Scientist: The target is the DUF2712 domain-containing protein from Bifidobacterium mongoliense.

Target sequence: MYAWSNTYRTPPRAKQDRSSSYVKLNAKSNGGSIWAWIETPSSTNVGTAVVNVGVGQQRFITQNVYENGYRQALLGVSDANSDLAAAKVSGVWSSDSV

Starting minibinder: SPTFYIYIYLDPRKKTKKGIVLETFTIVAKEKGGLSEEEEAEVARLRAIAEADLEAMLAADEEEEQ

Computed backbone of the complex, before any changes:
Amino acid sequence: MYAWSNTYRTPPRAKQDRSSSYVKLNAKSNGGSIWAWIETPSSTNVGTAVVNVGVGQQRFITQNVYENGYRQALLGVSDANSDLAAAKVSGVWSSDSV
Amino acid sequence: SPTFYIYIYLDPRKKTKKGIVLETFTIVAKEKGGLSEEEEAEVARLRAIAEADLEAMLAADEEEEQ
């Protein structure tokens, strides 16, 4: 597994409407930022934005999960730093707008 | 190619007044398996920070109705 392919996906959660998803990055031990996006359990083809999120930042993630007929969404996360490094990241997310 | 061990902590999900589900996530990616006592303490600290931020968001959500 390569550092840039070090991705994590949450379990899926209900997607209740057409609103954007939400993510905030609270902490990242190696500094820098993450990439965050939205998938469904069965498909990545939902027009997801891929957003860069720095520590303390929050972003909305546009996607077409609900519009495409899906009712579950999950958050994908990867380290945006260019180096191969261990990391601890924490934050808050939601499938629909808060 | 290095292998990373991934540890994931999802803390209790909370709902806004509109029913939107918020949850924290804490992800540890490291090259060596297992968590040392120091690493476990750092994870606990990060989870606590995320929970505090989630609670602040819930409090702000309640204020919007007033």

Colleague: Every structure and every change in binding we discuss is computed, not measured.

Scientist: Is binding to the target worse or better with E42G?

Colleague: Worse, by prediction. Glu42, on the binder's helix, lies against the target's Lys88, and glycine loses that contact. The swap probably costs both a favorable charge pairing and some helix stability. The starting design remains the incumbent.

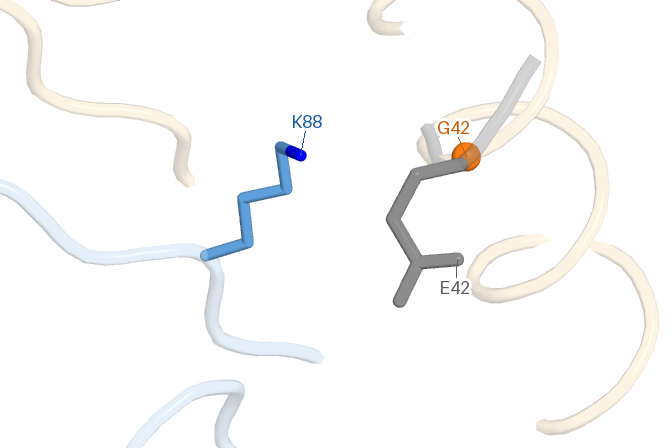
E42G beside the target's Lys88, with the old side chain gray, the new one orange and target residues blue. These views use one predicted model apiece and draw its polar contacts as dashes; the text goes by what most predictions agree on, which may be fewer bonds.

Scientist: Will E31Y let the binder engage the target more strongly?

Colleague: No, less strongly in the model. Glu31, in a binder loop, only grazes the target's Leu84, and tyrosine finds no lasting partner. Elsewhere, the binder's Phe4 and Leu22 lose touch with the target's Ala85 and Val98, respectively. The local contacts don't explain why.

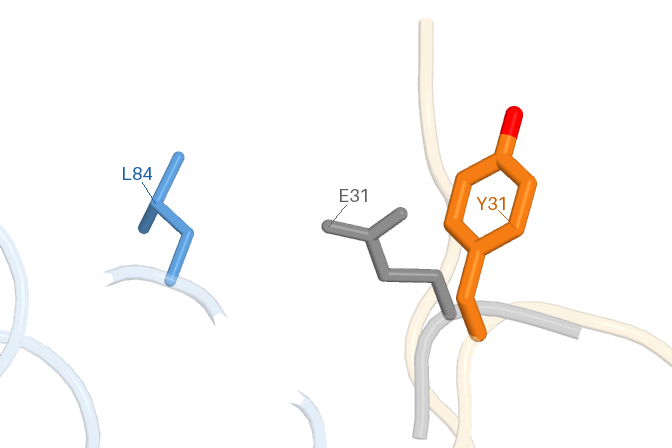
E31Y near the target's Leu84.

Scientist: Tell me whether M57L leaves the binder binding better or worse than the incumbent.

Colleague: Neither; predicted binding looks about equal. Met57, on the binder's helix, rests against the target's Tyr22. Leucine keeps that contact and also reaches the target's Val92, with no evident benefit. Methionine stays.

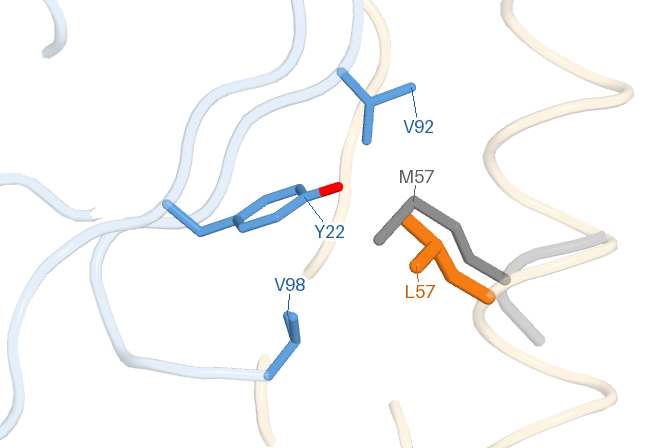
M57L with the target's Tyr22, Val92 and Val98.

Scientist: Imagine a mutant that differs from the incumbent only by D53G. How would its affinity compare?

Colleague: Its predicted affinity is lower. The binder's helical Asp53 forms a salt bridge with the target's Lys24 and a hydrogen bond with its Asn26. Glycine makes neither, merely brushing the target's Asn26 and Val92. The binder's Leu46 and Ile49 pick up contacts, but these apparently cannot replace the polar anchor.

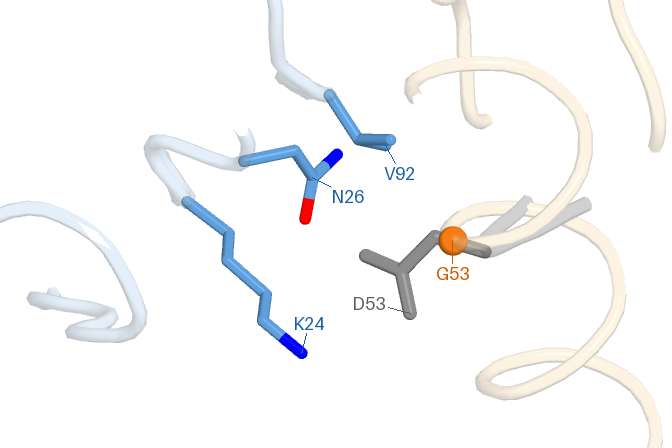
D53G with the target's Lys24, Asn26 and Val92.

Scientist: Is binding worse or better with V43L?

Colleague: Predicted to be far worse, with no reliable bound arrangement. Val43, on the binder's helix, has only glancing contact with the target's Lys88, which hardly explains so large a drop. The longer leucine might disturb the binder's own packing, but that is a guess.

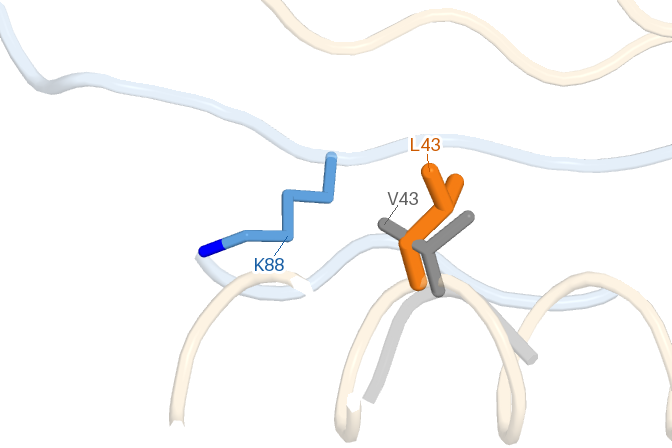
V43L near the target's Lys88.

Scientist: Will L46R make the binder engage more strongly?

Colleague: No, far less strongly by prediction, and the mutant's placement on the target becomes uncertain. The binder's helical Leu46 sits against the target's Lys88. Arginine would put a long, positively charged side chain beside that lysine, plausibly causing both crowding and repulsion.

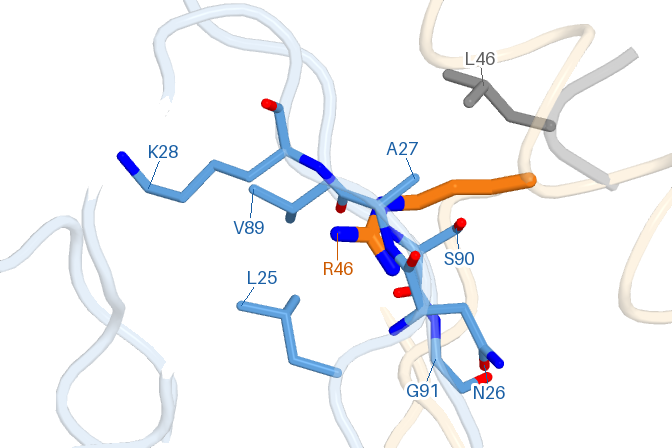
L46R laid onto the earlier design's pose, near target residues including Asn26, Ala27, Lys28 and Ser90.

Scientist: Tell me whether D53Y leaves binding better or worse than the incumbent's.

Colleague: Far worse in the prediction, which yields no trustworthy complex. Tyrosine removes the charge that the binder's Asp53 offers the target's Lys24, as glycine does, and adds a large ring beside the target's Asn26. That bulk may be why it fares even worse. Aspartate stays.

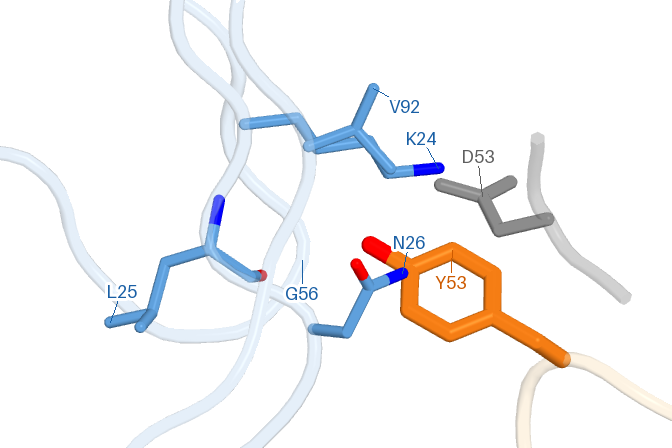
D53Y laid onto the earlier design's pose, near target residues including Lys24, Asn26 and Val92.

Scientist: Imagine a mutant differing only by I20R. How would its affinity compare?

Colleague: Higher predicted affinity, and it becomes the incumbent. Ile20, on the binder's third strand, lies against the target's Asp96 and Val98. Arginine keeps those contacts and adds a salt bridge to the target's Asp17, plus hydrogen bonds to its Gln16 and the backbone of its Ser97. These acidic, polar loops seem to suit a long cationic side chain, enough to outweigh a few hydrophobic contacts lost elsewhere.

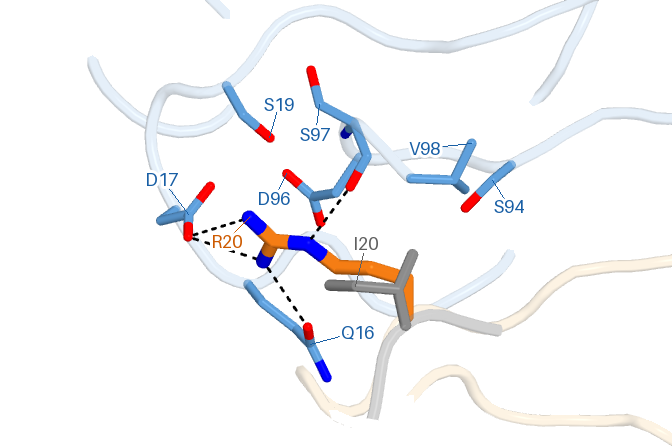
I20R among target residues including Gln16, Asp17, Asp96, Ser97 and Val98.

Scientist: With Arg20 in the binder, is binding worse or better with M57I?

Colleague: Better, by prediction, so the incumbent now carries I20R/M57I. Isoleucine keeps the helix's contact with the target's Tyr22 and also reaches its Val98. The binder's Leu22 regains Val98 too, and its Lys18 and Arg20 gain backbone hydrogen bonds with the target's Gln16, though some other contacts fade. Leucine at 57 reaches Val92 instead and brings no gain, so shape may matter. That mutant lacks Arg20, however, so the comparison is imperfect.

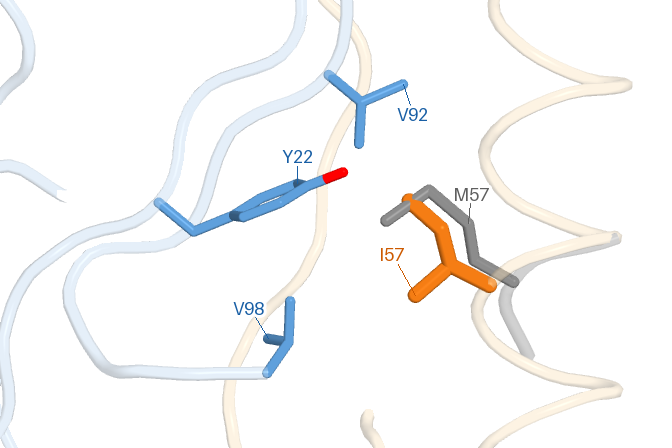
M57I with the target's Tyr22, Val92 and Val98.

Scientist: Will V28W let the binder engage more strongly?

Colleague: No, less strongly in the model. Val28, on the binder's third strand, touches the target's Lys88, and tryptophan finds nothing more. Meanwhile, the incumbent's salt bridge from Glu42 to that lysine disappears. The large ring may interfere with the pairing.

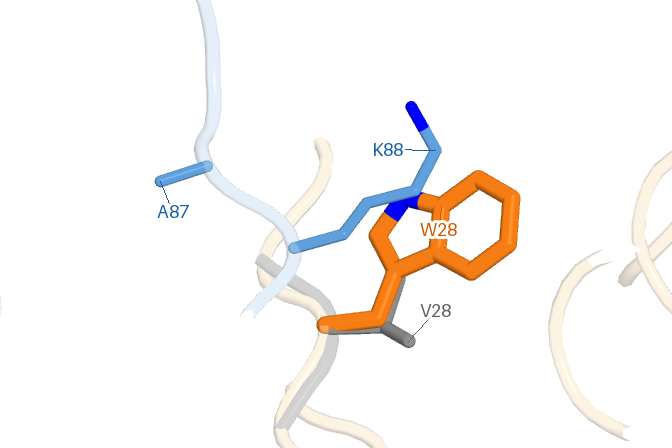
V28W with the target's Ala87 and Lys88.

Scientist: Tell me whether L22F leaves the binder binding better or worse.

Colleague: Worse, as computed. Leu22, on the same binder strand, nestles against the target's Val92 and Val98. Phenylalanine keeps Val92 but trades Val98 for the target's Tyr22 and Ser94. The backbone hydrogen bonds from the binder's Lys18 and Arg20 to the target's Gln16 also go, suggesting that the ring shifts this end of the interface.

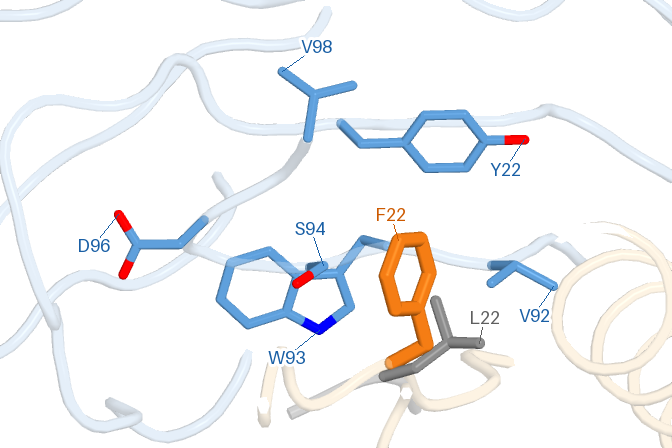
L22F among target residues including Tyr22, Val92, Ser94 and Val98.

Scientist: Imagine the incumbent with only I27F added. How would its affinity compare?

Colleague: It is expected to be lower. Ile27, on the binder's third strand, fits against the target's Tyr8, Val77 and Val89. Phenylalanine retains the backbone hydrogen bonding to Val89 but loses the packing against it, and new contacts nearby don't compensate. A branched side chain seems to fit this hydrophobic patch better than a flat ring.

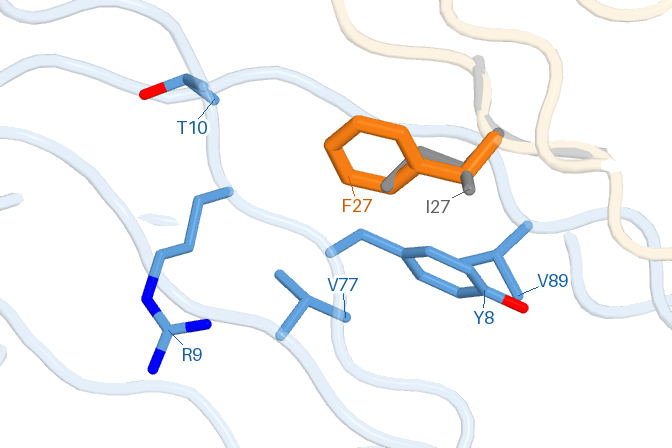
I27F among target residues including Tyr8, Val77 and Val89.

Scientist: Is binding worse or better with R20I?

Colleague: Predicted to be worse. Back on the binder's strand, isoleucine touches only the target's Asp96. Gone are the salt bridge to the target's Asp17, the hydrogen bonds to its Gln16 and Ser97, and the contact with its Val98. Arginine is thus favored with either methionine or isoleucine at binder position 57, and it stays.

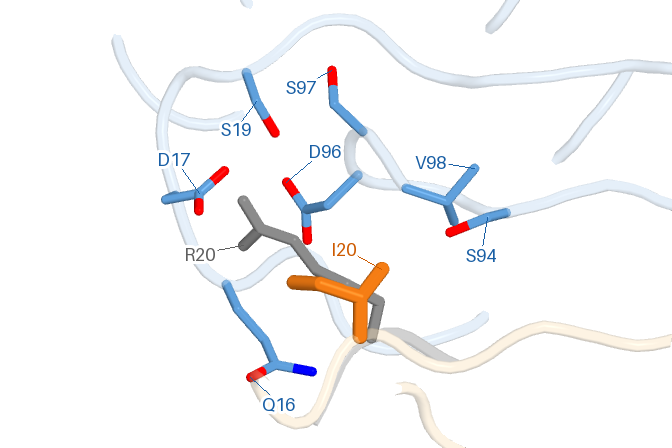
R20I among target residues including Gln16, Asp17, Asp96, Ser97 and Val98.

Scientist: Will S1M let the binder engage more strongly?

Colleague: No, the prediction is for weaker binding. Ser1, at the binder's N-terminus, has no persistent contact with the target. Methionine reaches the target's Trp4, but the binder's Ile27 loses its packing against the target's Val89. A peripheral gain may be costing a central contact, though the link is unclear.

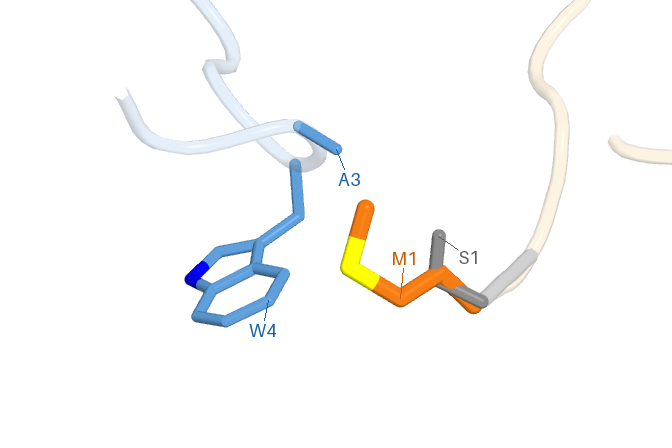
S1M with the target's Ala3 and Trp4.

Scientist: Tell me whether L46V leaves binding better or worse than the incumbent's.

Colleague: Worse in the model. On the binder's helix, valine gives up leucine's contact with the target's Lys88 and meets its Ala27 and Ser90 instead. The binder's Phe25 and Ile27 also lose packing against the target's Ser90 and Val89, respectively. Taken with the arginine mutant, this suggests a site suited to a nonpolar side chain of leucine's reach.

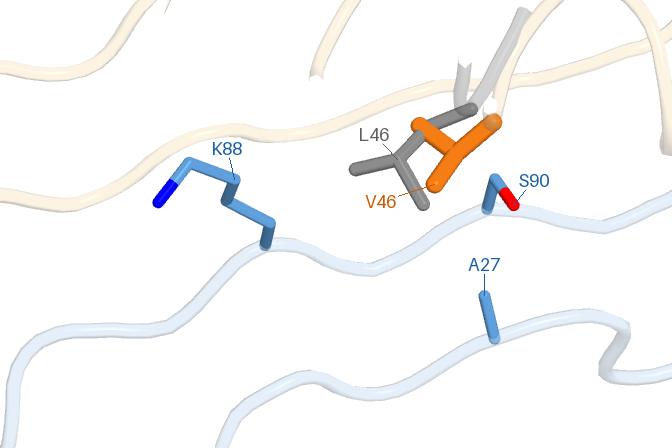
L46V with the target's Ala27, Lys88 and Ser90.

Scientist: Imagine a mutant differing only by T26Y. How would its affinity compare?

Colleague: Far lower, by prediction. Thr26, on the binder's third strand, rests against the target's Ser90. Tyrosine spreads over the target's Lys88, Val89 and Ser90, but the binder's Ile27 loses its packing against Val89, and its Leu46 loses Lys88. The ring seems to displace better-fitting neighbors, so threonine stays.

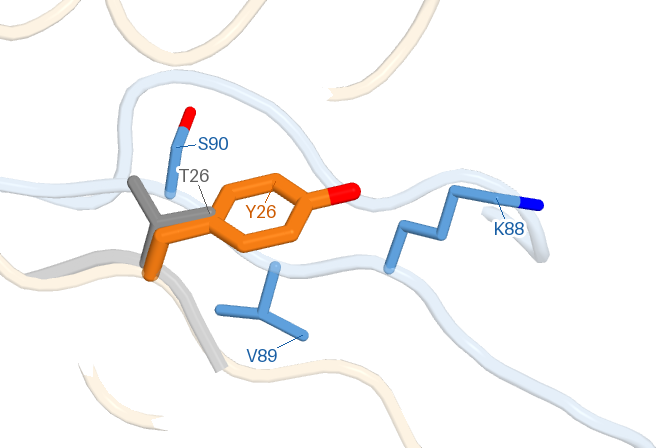
T26Y with the target's Lys88, Val89 and Ser90.

Scientist: Which design comes out best overall?

Colleague: The one carrying I20R/M57I. It is predicted to bind far better than the start, with a confidently modelled interface.

Final sequence: SPTFYIYIYLDPRKKTKKGRVLETFTIVAKEKGGLSEEEEAEVARLRAIAEADLEAILAADEEEEQ

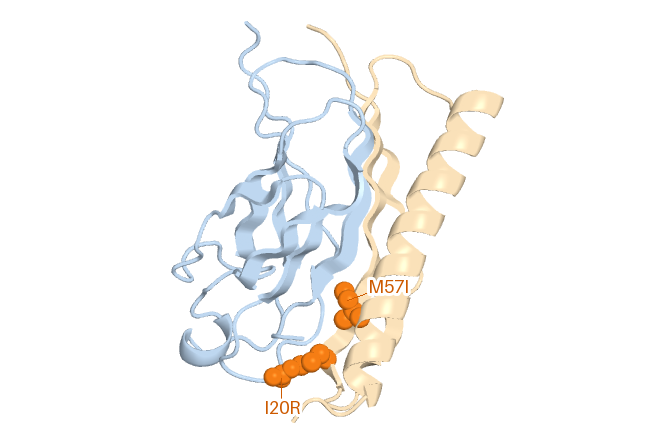
The final complex, with the target pale blue, the binder pale orange and the side chains changed by I20R/M57I as orange spheres.

Scientist: So what does this target want from a binder?

Colleague: The predictions favor a strand paired along the target's own, with backbone hydrogen bonds from the binder's Glu23, Phe25, Ile27 and Ala29 to the target's Trp93, Gly91, Val89 and Ala87. The binder's Phe25 covers a broad hydrophobic patch and its Glu23 pairs with the target's Arg13, though no swap tests either. That strand does best with arginine at 20, facing the target's Gln16 and Asp17, branched hydrophobic residues at 22 and 27, and compact ones at 26 and 28.

On the binder's helix, the predictions favor acids at 42 and 53, opposite the target's Lys88 and Lys24, along with valine at 43, leucine at 46, and isoleucine at 57 against the target's Tyr22 and Val98. They argue against removing those acids, putting a positive charge at 46, or adding aromatic bulk at the positions tried. Touching more of the target tends not to help when it unsettles contacts that already fit.